# Nanobody substitutions against a SUI1 domain-containing protein

The target is a SUI1 domain-containing protein from leotiomyceta.

Target sequence: MSIENLKTFDPFAEADEDTGETKQSQNYIHIRIQQRNGRKTLTTVQGLPKKFDQKKILKVIKKKFACNGTIVSDTEMGDVIQLQGDQRKDVQEFLTDKKEGLELDVKTIKVHGF

Starting nanobody, numbered sequentially along its chain: EVQLLESGGGEVQPGGSLRLSCAASGFTFSDAAMSWYRQAPGKQREWVSTINFFQREKYAESVKGRFTISRDNAKNTLYLQMSSLRAEDTAVYYCAKGSGDGYRLPVVESDFDYWGQGTLVTVKP

Folding the sequences together gives this model.
Amino acid sequence: MSIENLKTFDPFAEADEDTGETKQSQNYIHIRIQQRNGRKTLTTVQGLPKKFDQKKILKVIKKKFACNGTIVSDTEMGDVIQLQGDQRKDVQEFLTDKKEGLELDVKTIKVHGF
Amino acid sequence: EVQLLESGGGEVQPGGSLRLSCAASGFTFSDAAMSWYRQAPGKQREWVSTINFFQREKYAESVKGRFTISRDNAKNTLYLQMSSLRAEDTAVYYCAKGSGDGYRLPVVESDFDYWGQGTLVTVKP
């Protein structure tokens, strides 16, 4: 109930995945904010490559941001990292930072709710 | 004590393939960033590829699309799958262990604290 329905609402979503010859649609990492019951803010990170060990990524994030977090598995969305608080900026910076982060391409990341 | 032992080198024709292995011991392999370097005769050692502890990979431009780094944490072994080999790939290949946090993707020699003895790859004309 709570976060198992982490469906993306992306107005720029294109039907690239099944619309023709495109085999490798760009997969985006989606960073979203979510509130339930109007009090606690959660940050979700969806779409990290499956080959990445997300448990290890979460361990680093929890230490660096001093926040609680968990991984929630969804049958349609895959594994989703869930963090307490509005961590959108800190997550984006960590994922892309070339010195102290994961050096992911900023073009593959979509931050929602700004 | 940290030990890194490379194997799998040999002679191969241009366009051929070869897989290098690096057996690691003396540290928690699954927590470390690991790298391949190479040194051609008469040249400085150059970075080839790095893989961090959660499987993020980075490649030197000269090998991108031809080489694949991988790790098997259960066997404490680092691999380099090389394909479409060229004469300029002839070098001694070294395995290296990153000195910092395992989530990093180090590429500069000073970021590595332990090195193997190397394995020779020769691409003959």

Every structure and every shift in binding described here comes from computation, not measurement.

## 1. Phe53Glu, Phe54Tyr and Tyr103Trp

Together, Phe53Glu, Phe54Tyr and Tyr103Trp are predicted to diminish binding sharply, so the starting design remains the incumbent. Its CDR2 residues Phe53 and Phe54 cover target residues including Lys56, Ile57 and Val60, while Tyr103 in CDR3 reaches the target's Phe94 and Leu102. The mutant cannot be placed reliably, and no single substitution can be blamed.

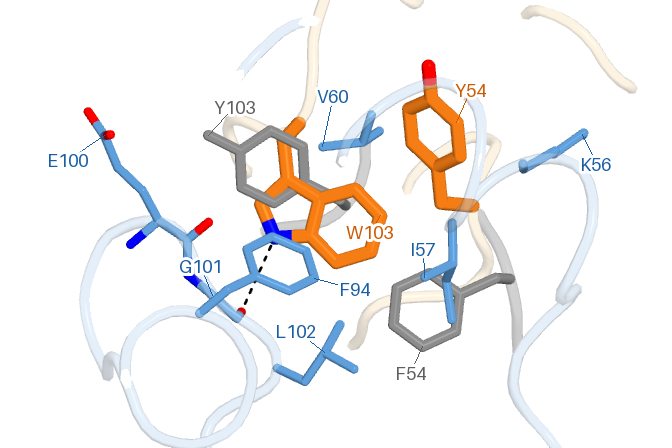
Tyr103Trp and Phe54Tyr, with old side chains in gray, new ones in orange, and target residues including Ile57, Val60 and Phe94 in blue. In every panel, a dashed line is a polar contact in that particular model; a bond that most other predictions lack is treated as absent in the text.

## 2. Asp31Glu

Asp31Glu in CDR1 greatly diminishes predicted binding. Asp31 only grazes the target's Lys56, and glutamate preserves its charge. With no dependable model of the mutant complex, the contacts do not explain why an extra methylene costs so much.

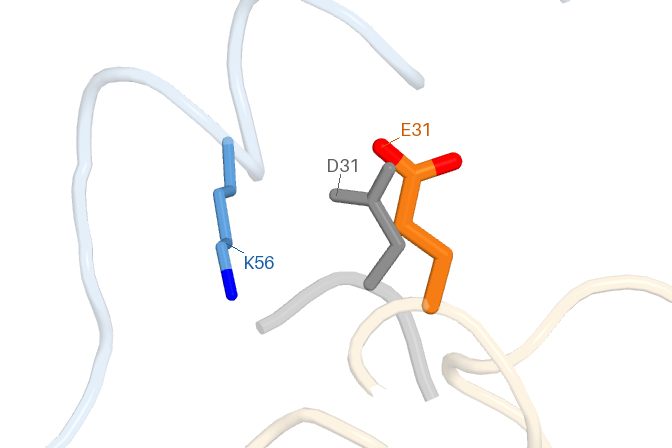
Asp31Glu beside target Lys56.

## 3. Leu105His

Leu105His in CDR3 leaves predicted binding about level and is not kept. Both side chains lie at the fringe of the target's Leu102 and Glu103. The binder's neighbouring Arg104 gains a hydrogen bond to the backbone of target Lys99, without evident benefit.

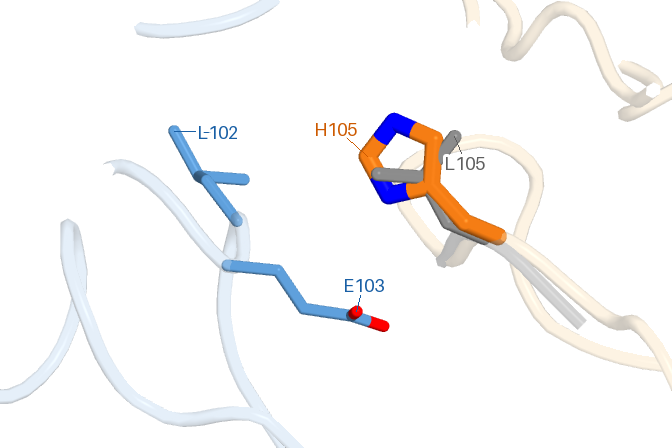
Leu105His with target Leu102 and Glu103.

## 4. Phe53Trp

Phe53Trp is predicted to diminish binding. The incumbent's Phe53 rests against target Lys56 and Val60, and its backbone hydrogen-bonds to that lysine. The larger indole may fit this arrangement poorly, although the mutant's placement is too uncertain to tell.

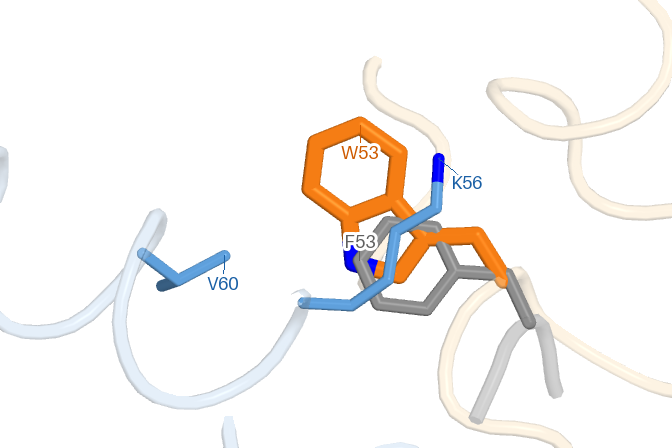
Phe53Trp with target Lys56 and Val60.

## 5. Tyr103Ile

Predicted binding diminishes with Tyr103Ile. The tyrosine lies against target Val60, Phe94 and the Glu100 to Leu102 loop, hydrogen-bonding to Lys64 and the Glu100 backbone. Isoleucine is shorter and has no polar tip, so lost reach is a plausible cause, though no trustworthy bound structure emerges.

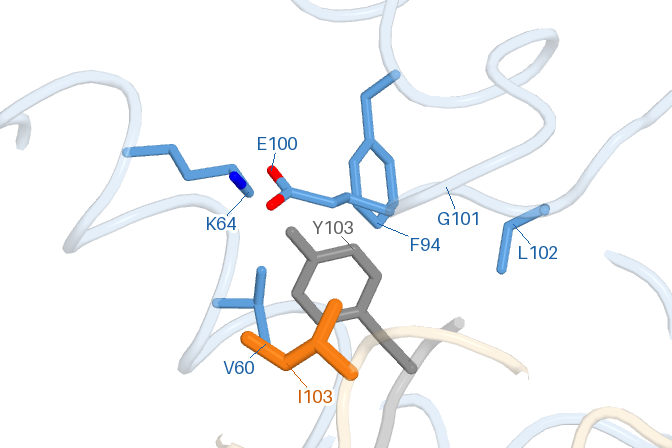
Tyr103Ile among target Val60, Lys64, Phe94 and Glu100.

## 6. Phe54Leu

Phe54Leu is expected to diminish binding severely. Phe54 nestles among the target's Phe52, Asp53, Ile57 and Leu102 and shares a backbone-to-backbone hydrogen bond with Asp53. The mutant's binding mode is unresolved, but since leucine is also hydrophobic, the ring's size and flat shape probably matter.

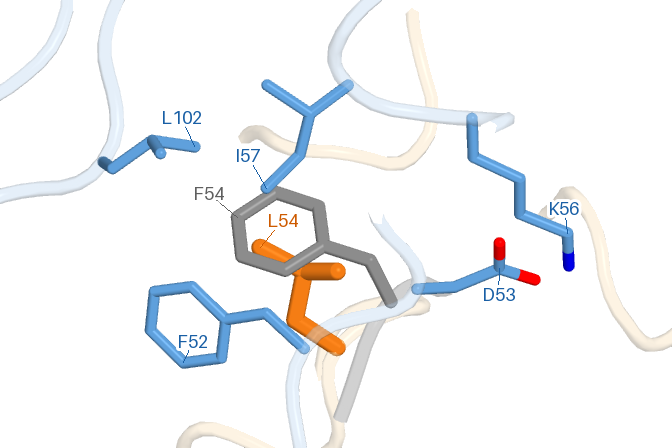
Phe54Leu with target Phe52, Asp53, Ile57 and Leu102.

## 7. Arg56Phe

Arg56Phe in CDR2 diminishes computed binding by a wide margin. Arg56 runs along target Phe52 and Leu104 and hydrogen-bonds to the Glu103 backbone. A phenyl ring offers nonpolar surface but neither charge nor a hydrogen-bond donor, which may be why the mutant finds no convincing placement.

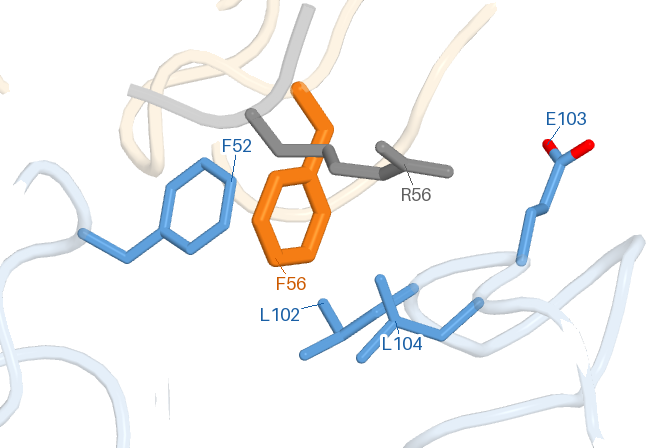
Arg56Phe near target Phe52, Glu103 and Leu104.

## 8. Asp31Trp

With Asp31Trp, predicted binding is again heavily diminished. The aspartate's contact with target Lys56 is marginal, and the mutant's contacts cannot be assigned. Since conservative and bulky replacements both fare badly, Asp31 may help shape CDR1 in a way the interface contacts do not reveal.

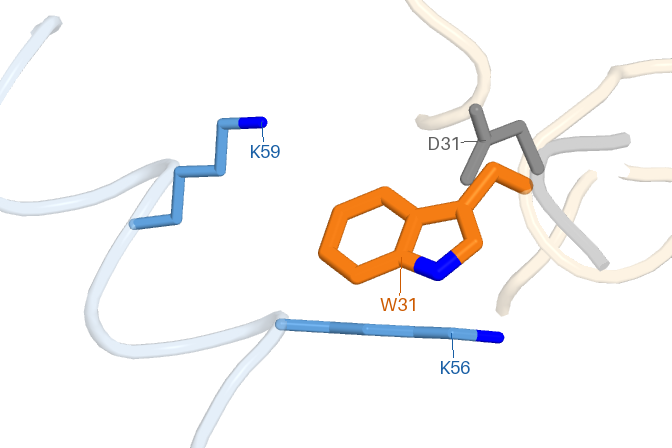
Asp31Trp with target Lys56 and Lys59.

## 9. Phe54Ser, Glu57Lys and Tyr103Ile

The combination of Phe54Ser, Glu57Lys and Tyr103Ile is predicted to diminish binding drastically. It removes aromatic packing from CDR2 and CDR3 and puts a positive charge where Glu57 forms a salt bridge with target Lys51. No credible complex results. Tyr103Ile is less damaging alone, so the other substitutions probably add to the loss.

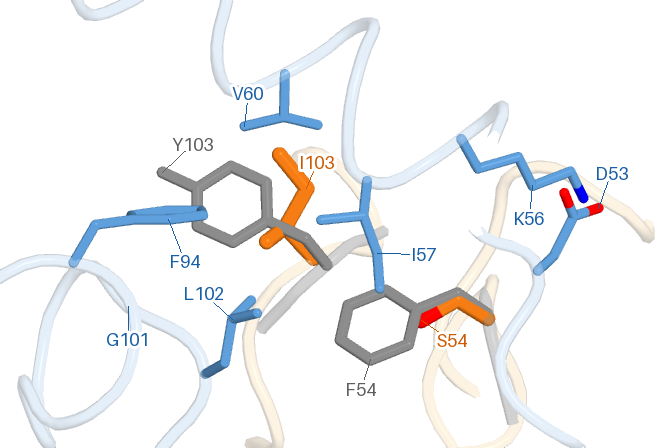
Tyr103Ile and Phe54Ser, with the mutant overlaid on the earlier design's pose, near target Ile57, Val60, Phe94 and Leu102.

## 10. Leu105Asn

Leu105Asn is predicted to boost binding, and this mutant becomes the incumbent. Where leucine skims target Leu102 and Glu103, asparagine skims only Glu103, and the binder's Arg104 gains a hydrogen bond to the target's Lys99 backbone. That bond also appears with Leu105His, so it cannot be the whole explanation. A small polar residue may simply suit this edge of the interface.

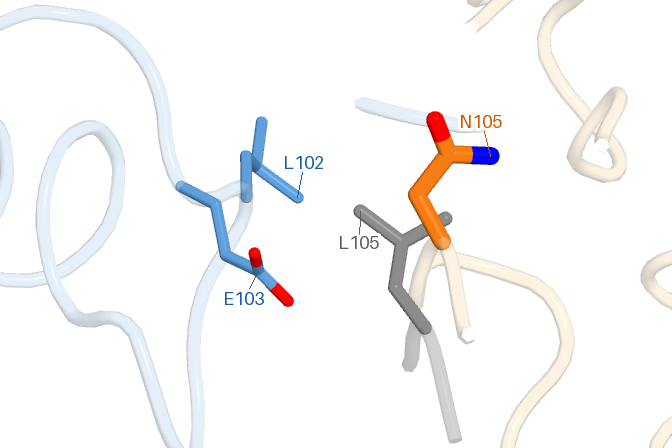
Leu105Asn beside target Leu102 and Glu103.

## 11. Arg56Leu

Against the new incumbent, Arg56Leu strongly diminishes predicted binding. Arg56 now hydrogen-bonds to the backbones of target Leu102 and Glu103. Leucine touches those residues and Phe52, but its side chain cannot supply the bonds. The disturbance also spreads: the binder's Phe54 gains contact with target Lys56, Val60 and Phe94 but gives up its backbone bond with Asp53.

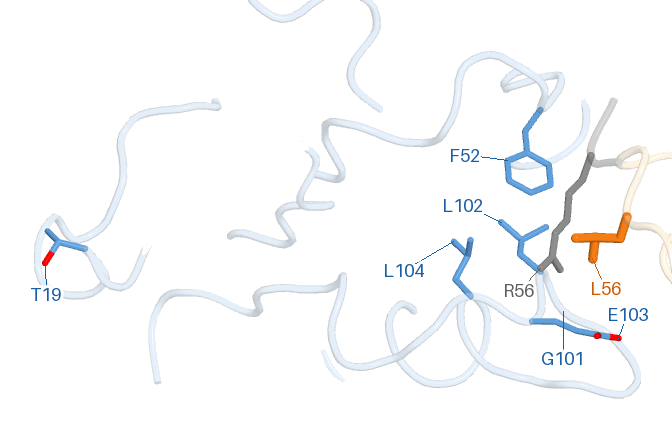
Arg56Leu with target Phe52, Leu102, Glu103 and Leu104.

## 12. Gln55Gly, Arg56Ala and Glu57Thr

Modelled binding diminishes steeply when Gln55Gly, Arg56Ala and Glu57Thr are combined. In the incumbent, Gln55 leans on target Lys51, Glu57 pairs with its charge, and Arg56 holds the target's backbone at Leu102 and Glu103. The mutant shortens this whole stretch of side chains and has no well-defined position on the target, so their separate contributions are unknown.

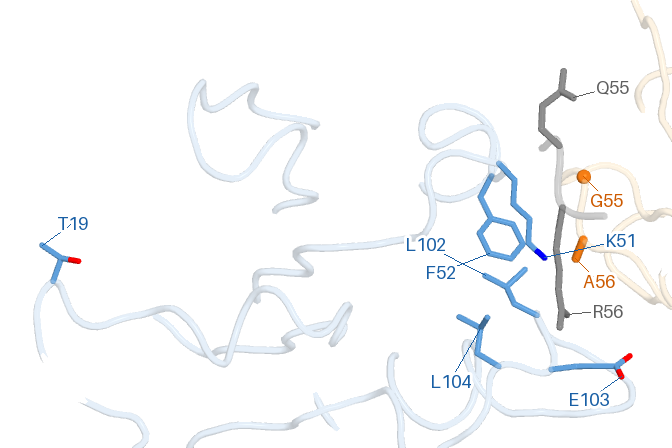
Arg56Ala and Gln55Gly near target Lys51, Phe52 and Glu103.

## 13. Ser30Asn, Arg56Lys and Arg104Leu

Ser30Asn, Arg56Lys and Arg104Leu leave expected binding essentially unchanged, and the incumbent stays. Asn30 keeps the backbone hydrogen bond to target Lys56. The binder's new Lys56 still lies along target Phe52 and Leu104, without arginine's hydrogen bonds. The binder's Leu104 merely rests against target Glu100, giving up a salt bridge there and the bond to Lys99. Opposing effects could cancel, but a long, positive side chain may be enough at binder position 56.

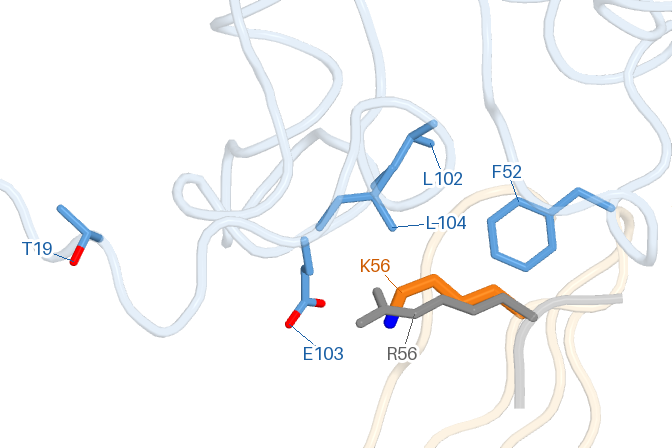
Arg56Lys with target Phe52, Leu102, Glu103 and Leu104.

## 14. Ser30Asp, Gln55Asn and Tyr103Leu

The mutant carrying Ser30Asp, Gln55Asn and Tyr103Leu shows diminished predicted binding. Asp30 adds a salt bridge to target Lys56, but Asn55 makes no lasting contact in place of glutamine's with Lys51. Leu103 retains only target Phe94 and Glu100 from the tyrosine's broad footprint and loses the hydrogen bond to the Glu100 backbone. The result resembles Tyr103Ile, although the leucine's effect is not isolated.

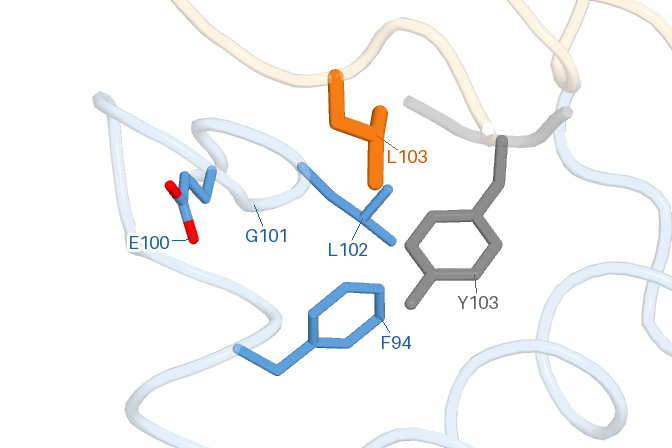
Tyr103Leu, with the old binder overlaid on the new pose, beside target Phe94, Glu100, Gly101 and Leu102.

## 15. Arg56Asn

Arg56Asn is predicted to diminish binding. Asparagine keeps contact with target Phe52 but loses Leu104 and the bonds to the Leu102 and Glu103 backbones. The salt bridge from binder Arg104 to target Glu100 also disappears. Polarity without length or charge seems insufficient here.

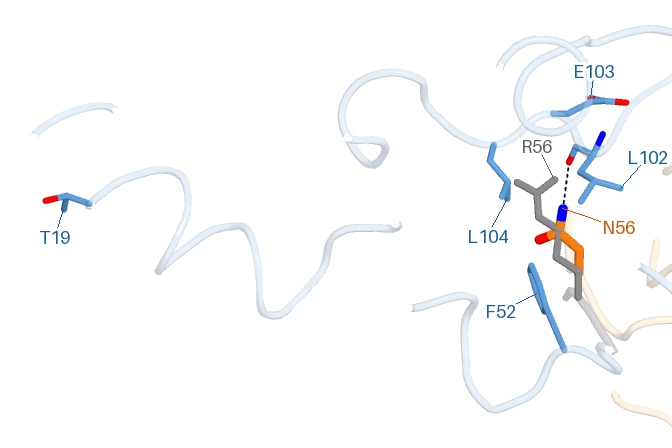
Arg56Asn near target Phe52, Leu102, Glu103 and Leu104.

## 16. Glu57Asp

Glu57Asp boosts predicted binding and joins Leu105Asn in the incumbent. Both acids form a salt bridge with target Lys51, so the type of contact does not account for the gain. The shorter aspartate may hold the charge in a better position, or lose less freedom on binding.

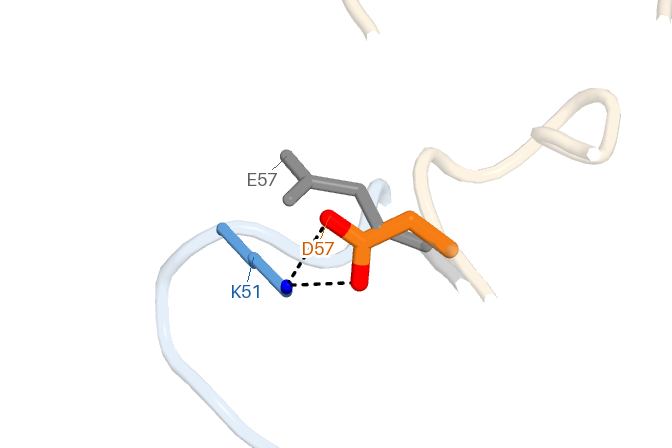
Glu57Asp with target Lys51.

## 17. Gln55Gly

On its own, Gln55Gly diminishes computed binding. Glutamine and glycine alike make only glancing contact with target Lys51 and Phe52, but the binder's adjacent Arg56 loses its hydrogen bond to the target's Leu102 backbone. Glycine may loosen the part of CDR2 that positions the arginine.

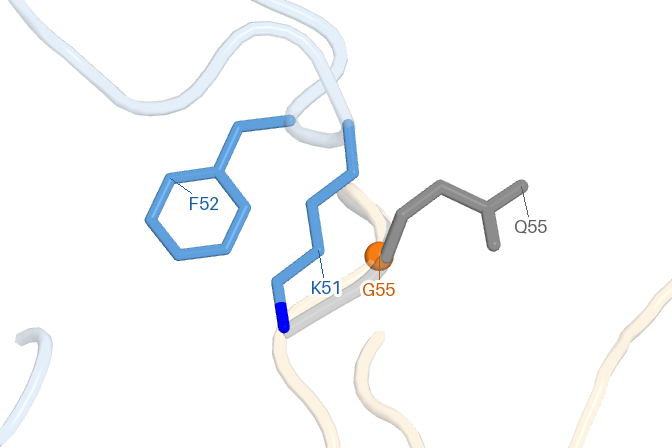
Gln55Gly beside target Lys51 and Phe52.

## 18. Arg56Leu alongside Asp57

Arg56Leu, now made with Asp57 present, is again predicted to diminish binding, though less severely. Leucine contacts target Phe52, Leu102 and Glu103 without hydrogen-bonding to them. Elsewhere, the binder's Phe54 trades target Phe52 for Phe94, and its Tyr103 loses both Phe94 and a hydrogen bond to target Lys64. In both backgrounds, nonpolar contact appears a poor replacement for the long cationic side chain.

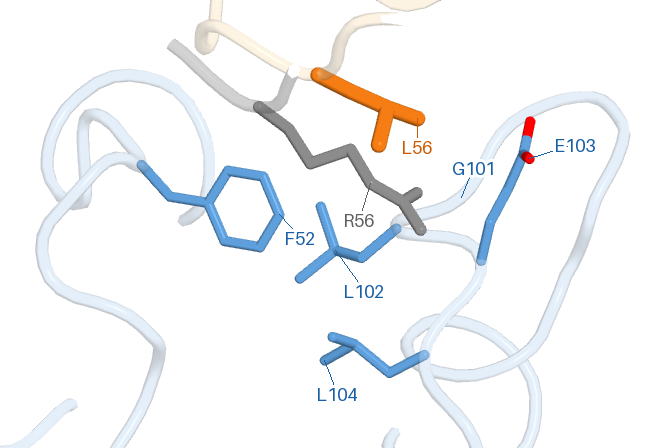
Arg56Leu with target Phe52 and the Gly101 to Leu104 segment.

## 19. Ser30Arg, Gln55Asn and Tyr103Arg

Ser30Arg, Gln55Asn and Tyr103Arg together are predicted to boost binding, and all are carried forward. Arg30 preserves the backbone hydrogen bond to target Lys56. Asn55 engages more closely than glutamine, bonding to the target's Lys51 backbone and resting on Phe52. Arg103 surrenders the tyrosine's packing and hydrogen bonds, only brushing target Val60 and Lys99 to Gly101.

Meanwhile the binder's Phe53 loses contact with target Val60, and its Phe54 shifts its packing from target Phe52 and Asp53 to Lys56, Val60 and Phe94. That ring may be taking over surface vacated by the tyrosine. No substitution can be credited alone, and Gln55Asn also occurs in the less favorable mutant 14.

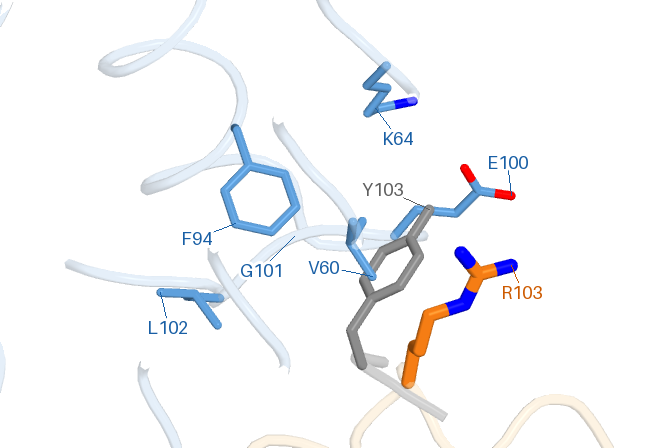
Tyr103Arg with target Val60, Lys64, Phe94 and Glu100.

## The resulting design and what the target favors

Mutant 19 is the best design overall, with predicted binding far above that of the start and an interface modelled with moderate confidence. It carries Ser30Arg, Gln55Asn, Glu57Asp, Tyr103Arg and Leu105Asn.

Final sequence: EVQLLESGGGEVQPGGSLRLSCAASGFTFRDAAMSWYRQAPGKQREWVSTINFFNRDKYAESVKGRFTISRDNAKNTLYLQMSSLRAEDTAVYYCAKGSGDGRRNPVVESDFDYWGQGTLVTVKP

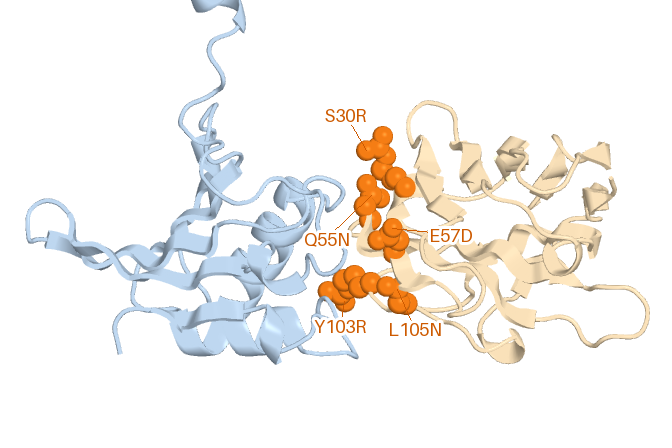
The whole final complex, with the target in pale blue, the binder in pale orange and side chains that differ from the start as orange spheres.

The predictions favor an interface carried mainly by CDR2. Phenylalanine is preferred at binder position 54, where it covers the target's hydrophobic Ile57, Val60, Phe94 and Leu102, and at position 53, against target Lys56. Binder position 56 calls for a long, positive side chain between target Phe52 and the loop around Glu103: arginine, or possibly lysine. Complementary charges flank this core, with binder Asp57, favored over glutamate, pairing with target Lys51, and binder Lys58, never varied, with target Glu103.

Around that core, the predictions favor keeping the binder's Asp31 and placing asparagine at position 105. Its Arg30, Asn55 and Arg103 are supported only as a set, though they show that position 103 need not always be aromatic. The binder's Asp101 ends up near the like charge of target Glu100, a possible liability that remains untested.

The binder substitutions to avoid, on these predictions, are tryptophan at 53, leucine at 54, glycine at 55, uncharged residues at 56, glutamate or tryptophan at 31, and isoleucine, or probably leucine, at 103.